The binder, a 126-residue nanobody, covers a patch on an Mth938-like domain-containing protein from Archaeoglobales where a β-strand, parts of two helices and the neighbouring loops meet. The surface mixes charged side chains with a few aliphatic ones. All structures and binding effects described here are computed, and none has been measured in an experiment.

Target sequence: MRVESYSFGRIKINGKVYTNDVVVSQDRVINSSWWRKEGHNVHLEDIHEILNAKPEVVVFGTGSSGLMKVSKAVIDELKQRGIEVIQQPTSQAVQTFNRLVEEGKKVVLAAHLTC

Starting nanobody: QVQLVESGGGLVQAGGSLRLSCAASGLTVSSHRMAWFRRAPGKEREFVAAIAAVTGDTYYADSVKGRFTISRDHAKNTVSLQMNSLRPEDTAVYYCAALRKGLAGPPYIPENYDYWGQGTRVTVSA

Predicted structure:
């Protein structure tokens, strides 16, 4: 998988454009409409698909303005499982994801596309 | 083909310091989770410290937090364990371990590591 472009509210992955938040692994788009009960807060109920993918690393794209927060409970759960966590504004997160995929890592990008 | 070789063990007085080194060949330490475990006589392997492959985040056993520091050197392809304020209960054989690329799992479980060194002995006298 490769993120080809990102702009506010829009991400292009392997030739396809998505306009909702996404969860994508090195191999596939896991969720093309990633919904959270609290839109700018990531809680344990929001990450089941990430946990099931069993990645080496998850990259949270926190939005164009960095407003999405990842709760301490999520950080602690991922750390307990030995999953590395990176949090970056989404423009930077997509670059990190592409680099890690190129390095052969098992990586998940969980990207908030707007604020 | 992967080889991990520990060095730097020895005899030291309580309160002293030692620095262990793990030289790797057949893998790149910056691409794999690296860890230190130890085995005291008559005991099972105990987790000491780990360093994450991508972020470099560190993990420590409660018994060594604040006294031990894990680090890596990309140019030398080594992982080190700086051990300060040593105690007699730190006496053990210390092992370097590595997780192969593409795997995850709790860092403190020895069965999650695929490659192991032969160990280096540390003795801390009272």
């Amino acid at each position: 998988m490769r993120v080809e472009s990102y702009s506010f509210g829009r991400i292009k992955i392997n030739g396809k454009v998505y306009t909702n938040d996404v969860v994508v692994s090195q191999d596939r788009v896991i969720n093309s409409s990633w919904w959270r009960k609290e839109g700018h807060n990531v809680h344990l109920e929001d990450i089941h698909e990430i946990l099931n993918a069993k990645p080496e690393v998850v990259v949270f794209g926190t939005g164009s303005s960095g407003l999405m927060k990842v709760s301490k409970a999520v950080i602690d759960e991922l750390k307990q499982r030995g999953i590395e966590v990176i949090q970056q504004p989404t423009s930077q997160a997509v670059q990190t994801f592409n680099r890690l995929v190129e390095e052969g890592k098992k990586v998940v990008l969980a990207a908030h596309l707007t604020c | 083909q992967v080889q991990l070789v520990e060095s730097g063990g020895g005899l030291v007085q309580a309160g002293g310091s030692l620095r262990l080194s793990c030289a790797a060949s057949g893998l790149t330490v910056s691409s794999h989770r690296m860890a230190w475990f130890r085995r005291a006589p008559g005991k099972e392997r105990e987790f000491v410290a780990a360093i994450a492959a991508v972020t470099g985040d560190t993990y420590y056993a409660d018994s060594v937090k604040g006294r031990f520091t894990i680090s890596r050197d990309h140019a030398k392809n080594t992982v080190s364990l700086q051990m300060n304020s040593l105690r007699p209960e730190d006496t053990a054989v210390y092992y370097c371990a590595a997780l192969r690329k593409g795997l995850a799992g709790p860092p403190y479980i020895p069965e999650n590591y695929d490659y192991w060194g032969q160990g280096t002995r540390v003795t801390v006298s009272a």

Residues are numbered sequentially along each chain, without an antibody numbering scheme. At the start, binder residues 52 to 55 in CDR2 gather around E84 on the target's strand. Backbone hydrogen bonds also link binder S31 in CDR1 to target K105, and binder G102 and G105 in CDR3 to target E56 and R81, respectively. Each variant is made from the best design so far, called the working design, and compared with it.

S31→E, in CDR1, is predicted to be neutral and is not kept. Serine and glutamate both hydrogen-bond to target K105 through the backbone, which probably explains why the side chain matters little. The added negative charge forms no salt bridge with the lysine.

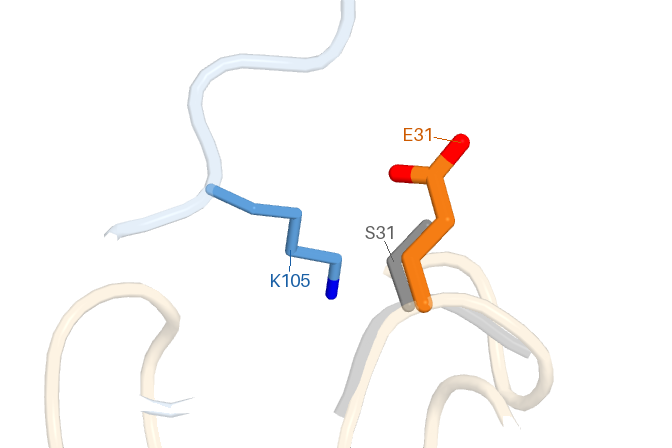
S31→E beside target K105, with the old side chain in gray, the new one in orange and the target in blue. Dashes in these pictures mark polar contacts in a single prediction; the text follows the consensus of the predictions, so the two can differ.

R33→A, also in CDR1, leaves predicted binding about the same. The arginine only grazes target G82, and the alanine makes no lasting contact. Binder Y59 also stops packing against target K79, at no evident net cost. The working design keeps R33.

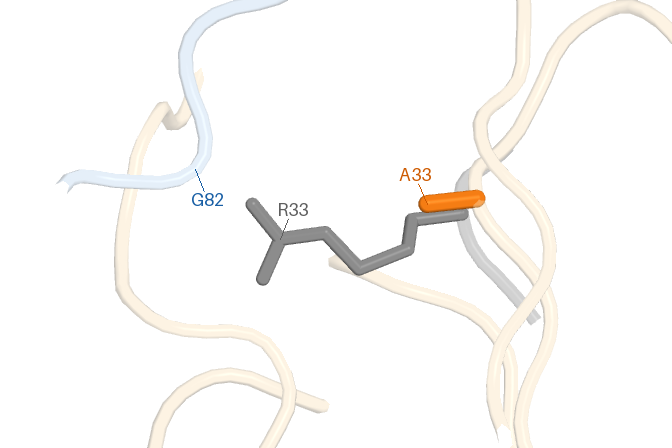
R33→A and target G82.

With R33→F and Y59→R together, the modelled interface deteriorates sharply. The original residues lie against target G82 and K79, respectively, but the variant cannot be placed reliably on the target. An arginine at CDR2 position 59 might be repelled by K79, although the effects of the two edits cannot be separated. Both are dropped.

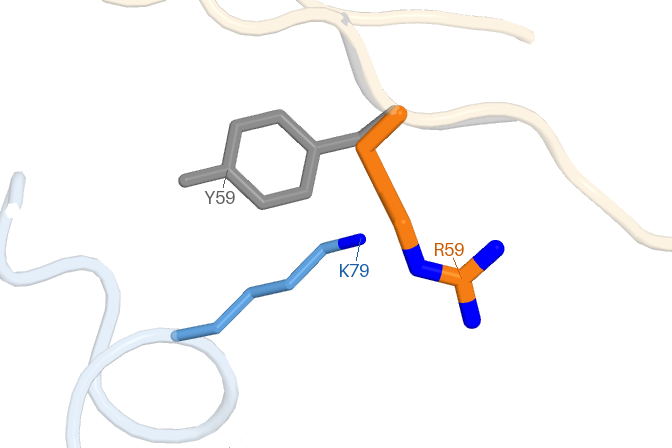
Y59→R near target K79, with the variant laid onto the earlier design's pose.

V54→Y, in CDR2, is predicted to be strongly deleterious. The valine rests against target E84 and L100 while its backbone hydrogen-bonds to E84. With tyrosine, no dependable binding mode emerges, which suggests that a space suited to a small branched side chain cannot take an aromatic ring. V54 stays.

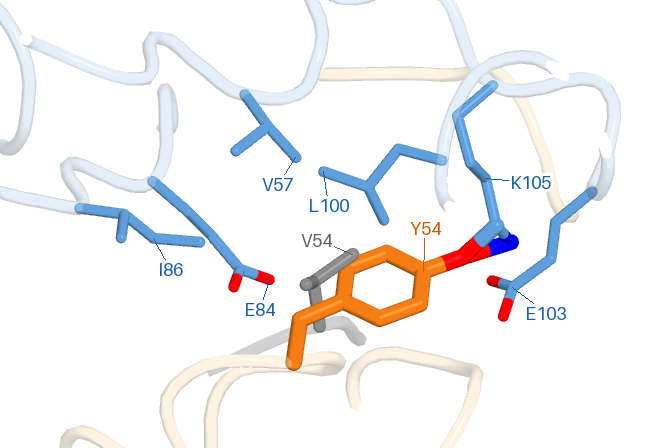
V54→Y among target V57, E84, I86, L100, E103 and K105.

P107→Y, in CDR3, outperforms the working design in silico and is carried forward. The proline brushes target K79, Q80 and G82, whereas the tyrosine brushes only K79, and binder Y59 loses its packing against that lysine. These contacts do not explain the gain. Replacing a proline may let the loop settle differently.

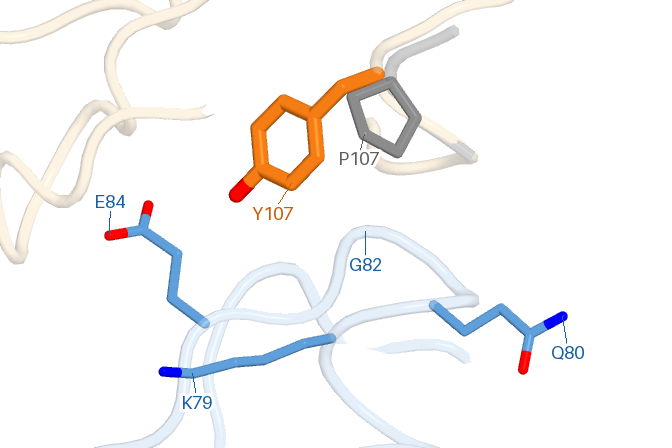
P107→Y with target K79, Q80, G82 and E84.

The A52→H variant is predicted to bind much more weakly and is discarded. This CDR2 alanine sits directly against target E84, and the histidine version finds no convincing position on the target. The ring probably crowds the glutamate that the next three binder residues hold by hydrogen bonds.

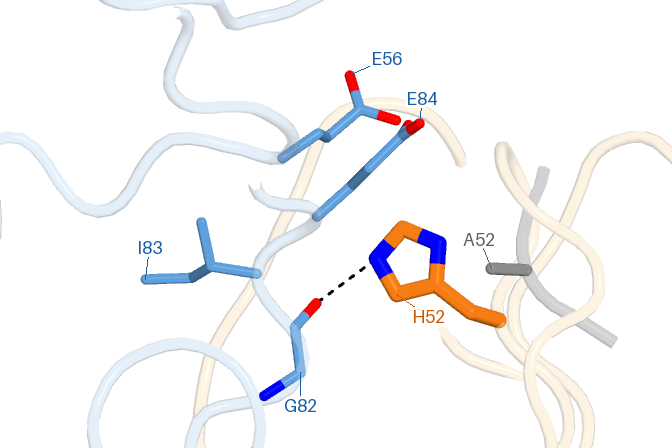
A52→H with target E56, G82, I83 and E84.

With L99→G, at the base of CDR3, the modelled interface improves, and the edit joins P107→Y in the working design. Neither leucine nor glycine is in stable contact with the target, so the contacts offer no explanation. An indirect effect on the shape of CDR3 is plausible, since glycine removes bulk and allows more backbone angles.

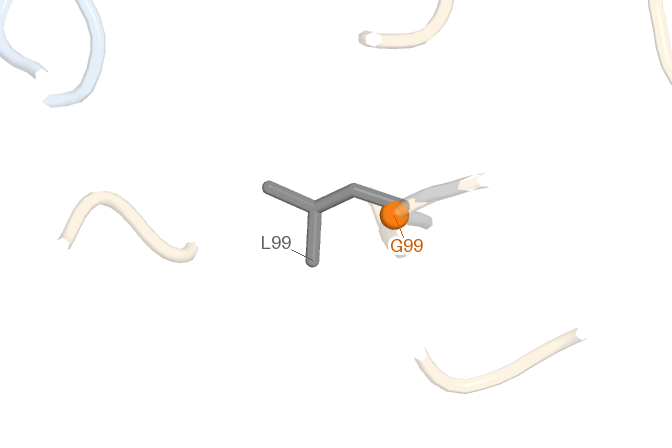
L99→G, with no target residue close enough to be drawn.

G102→P, in CDR3, underperforms by a wide margin in silico and is not adopted. The glycine's backbone hydrogen bond to target E56 gives way to proline packing against target K106. Binder V54 gains contact with target K105, but binder K101 also comes near that lysine, bringing like charges together. Proline has no amide hydrogen to donate and restricts the backbone, so it probably disturbs a loop conformation that glycine permits.

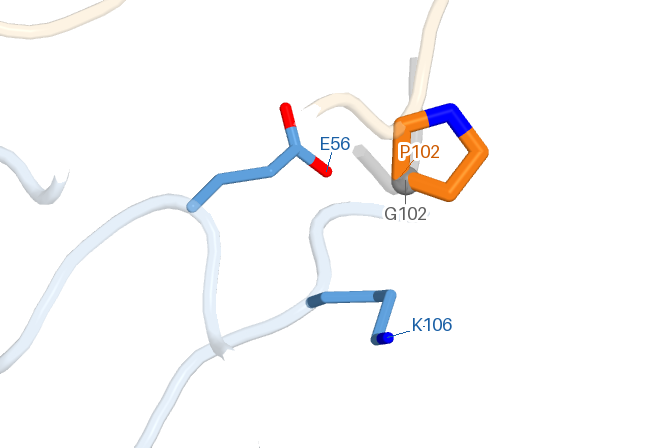
G102→P with target E56 and K106.

A53→W, in CDR2, is predicted to weaken binding greatly. The backbone hydrogen bond to target E84 survives, and the tryptophan adds another bond to E84 while pressing against target V57, E84, L100 and K105. Binder T55, however, loses its packing against E84. The large ring may distort the fit of CDR2, and extra contacts evidently do not guarantee a better prediction. A53 is retained.

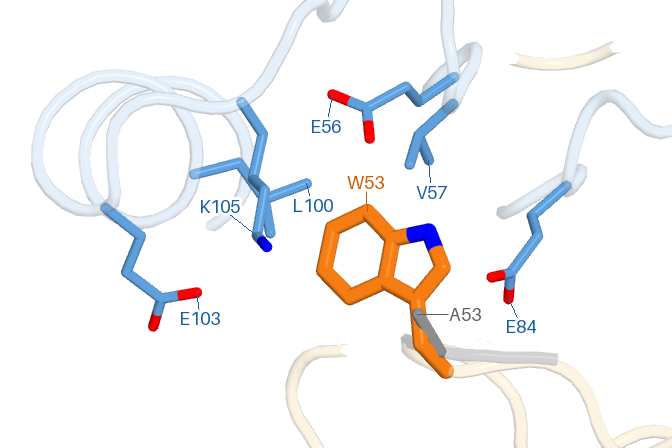
A53→W among target E56, V57, E84, L100, E103 and K105.

For G102→F, the predicted effect is strongly deleterious, so the glycine stays. The backbone hydrogen bond to target E56 disappears, and the phenylalanine only skims target E56, G104 and K106. As with proline, a side chain here seems to upset the loop's fit, and these polar surroundings offer a hydrophobic ring little in return.

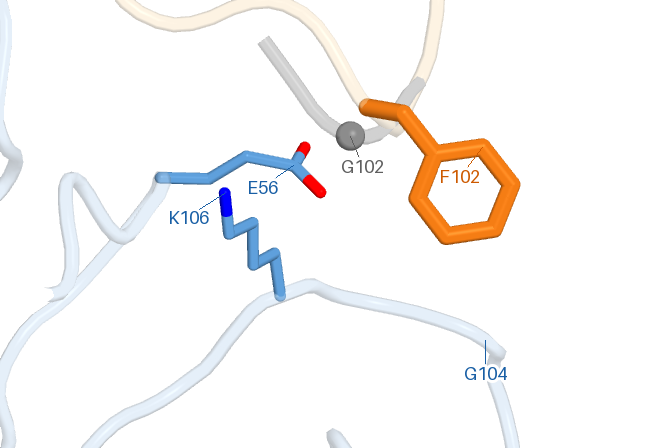
G102→F with target E56, G104 and K106.

A52→N makes the modelled interface deteriorate severely and is set aside. Where alanine fits against target E84, asparagine leaves the complex without a trustworthy arrangement. Together with the histidine result, this suggests that the position has little room for a larger, polar side chain.

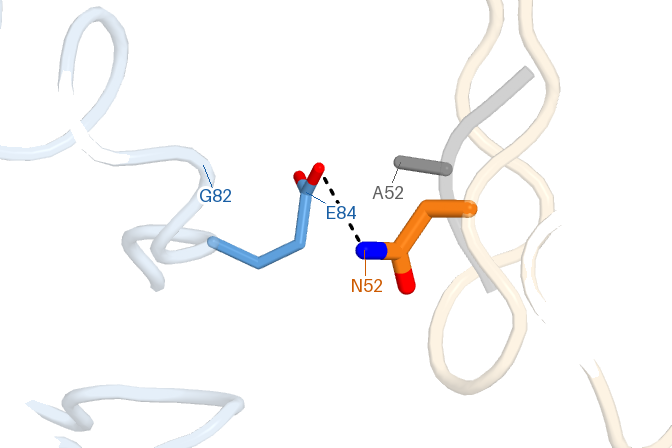
A52→N beside target G82 and E84.

The P106→L variant, edited in CDR3, is predicted to bind far more weakly. The proline lightly touches target Q80, R81 and G82. Leucine packs more closely against Q80 and R81, and binder K101 gains a hydrogen bond to the backbone of target E103. These added contacts do not account for the decline, which may instead reflect the loss of proline's rigidity. P106 remains.

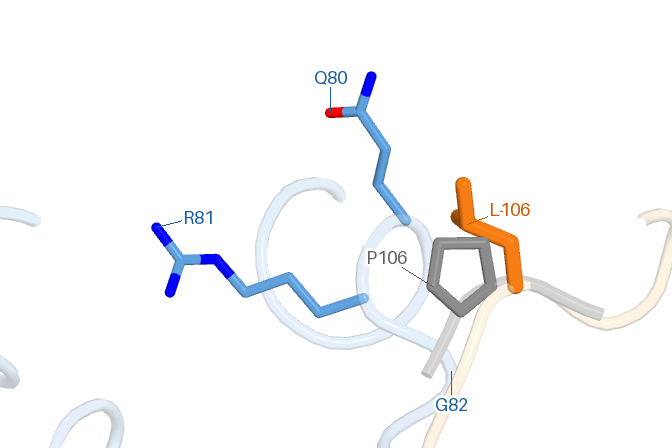
P106→L with target Q80, R81 and G82.

Combining Y59→L with G102→S gives a variant that underperforms badly in silico. In the working design, Y59 has only a glancing contact with target K79, and the G102 backbone bonds to target E56. The variant's placement is too uncertain to read new contacts from, and neither edit can be blamed alone. Neither is kept.

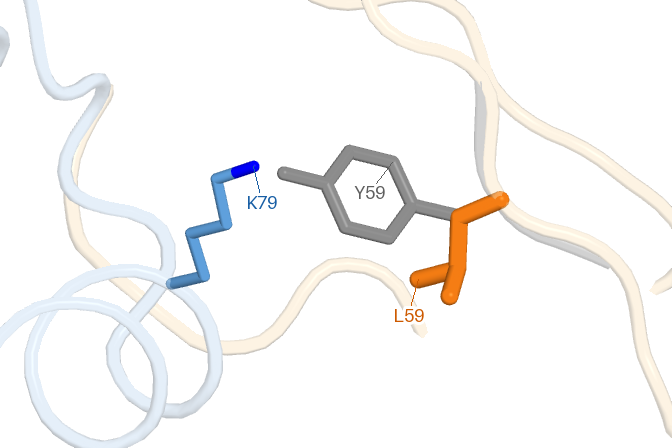
Y59→L near target K79, with the variant superimposed on the earlier design's pose.

The pair Y59→Q and G102→K is predicted to be deleterious. Glutamine grazes target K79 as tyrosine does, and lysine preserves the backbone bond to target E56. Further along CDR3, binder G105 loses its backbone bond to target R81, and binder Y107 loses the packing against target G82 that it has in the working design. A shift of the loop would explain this, though the responsible edit is not isolated. The working design is unchanged.

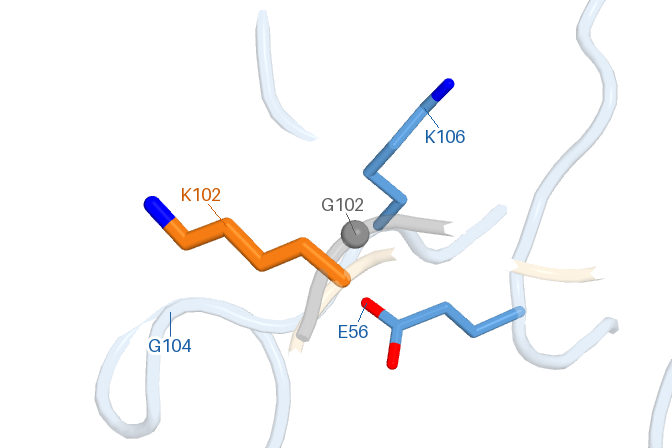
G102→K with target E56, G104 and K106.

With K101→R and L103→Y, both in CDR3, the nanobody is predicted to bind more tightly, and both edits are carried forward. Position 101 stays peripheral: lysine skims target E56, E103 and K105, and arginine skims E103 and G104. At binder position 103, a leucine that hardly reaches target E56 becomes a tyrosine that lies against target K54, P55 and I83 and hydrogen-bonds to the backbone of R81. Binder V54 gains packing against target K105, while binder G105 gives up its bond to R81. Tyrosine seems well suited here, with a ring to cover nonpolar atoms and a hydroxyl to pair with exposed backbone, but neither edit is tested alone.

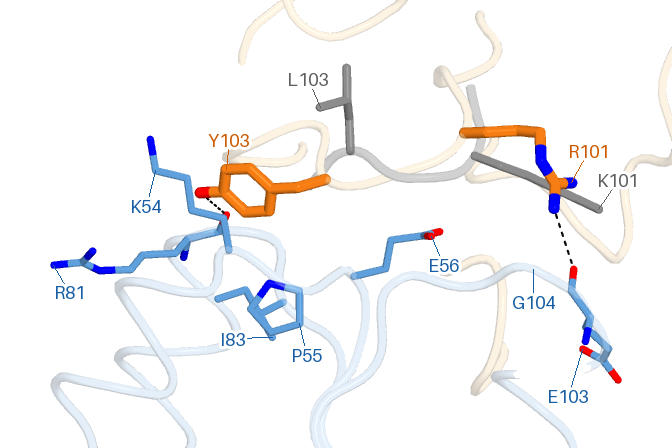
L103→Y and K101→R with target K54, P55, E56, R81, I83, E103 and G104.

G102→N underperforms the working design in silico and is not taken up. Asparagine keeps the backbone bond to target E56 and adds packing against E56 and K106. Its neighbour, binder Y103, loses its contacts with target K54 and P55 and its bond to R81, which pairs with binder G105 again. A side chain at 102 appears to rearrange the loop even when the E56 bond survives.

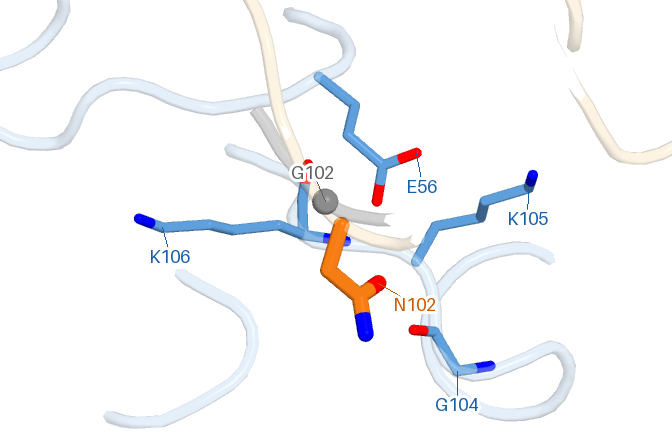
G102→N with target E56, G104, K105 and K106.

The best design overall carries L99→G, K101→R, L103→Y and P107→Y, all in CDR3. It is predicted to bind far more tightly than the starting nanobody, and its interface is modelled with confidence.

Final sequence: QVQLVESGGGLVQAGGSLRLSCAASGLTVSSHRMAWFRRAPGKEREFVAAIAAVTGDTYYADSVKGRFTISRDHAKNTVSLQMNSLRPEDTAVYYCAAGRRGYAGPYYIPENYDYWGQGTRVTVSA

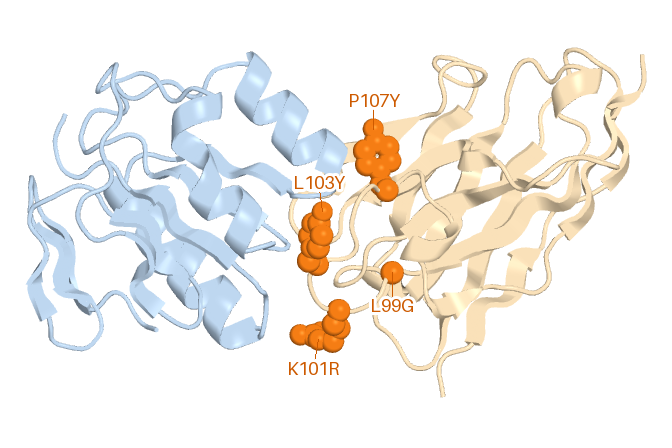
The whole final complex, with the target in pale blue, the binder in pale orange and the side chains that differ from the start as orange spheres.

The predictions favor a binder that holds target E84 with a compact CDR2. Binder A52 packs against the glutamate, the backbones of A53, V54 and T55 hydrogen-bond to it, and the T55 hydroxyl adds a further bond. V54 also covers target L100 and K105, and T55 covers target I86. Around this core, the final model shows binder S31 bonded to target K105, binder R33 bonded to the backbone of target G82, and a salt bridge from binder D57 to target K79. The single edits at 31 and 33 are neutral in the starting design, and position 57 is untested.

In CDR3, the predictions favor glycine at 102, with its backbone bonded to target E56, and proline at 106, resting against target R81. They also favor tyrosine at 103, introduced together with arginine at 101, reaching across target K54, P55 and I83. Glycine at 99 and tyrosine at 107 help for reasons the contacts leave open. The changes to avoid are larger side chains at binder positions 52 to 54, a side chain at 102, and leucine in place of P106, even where they add contacts in the model.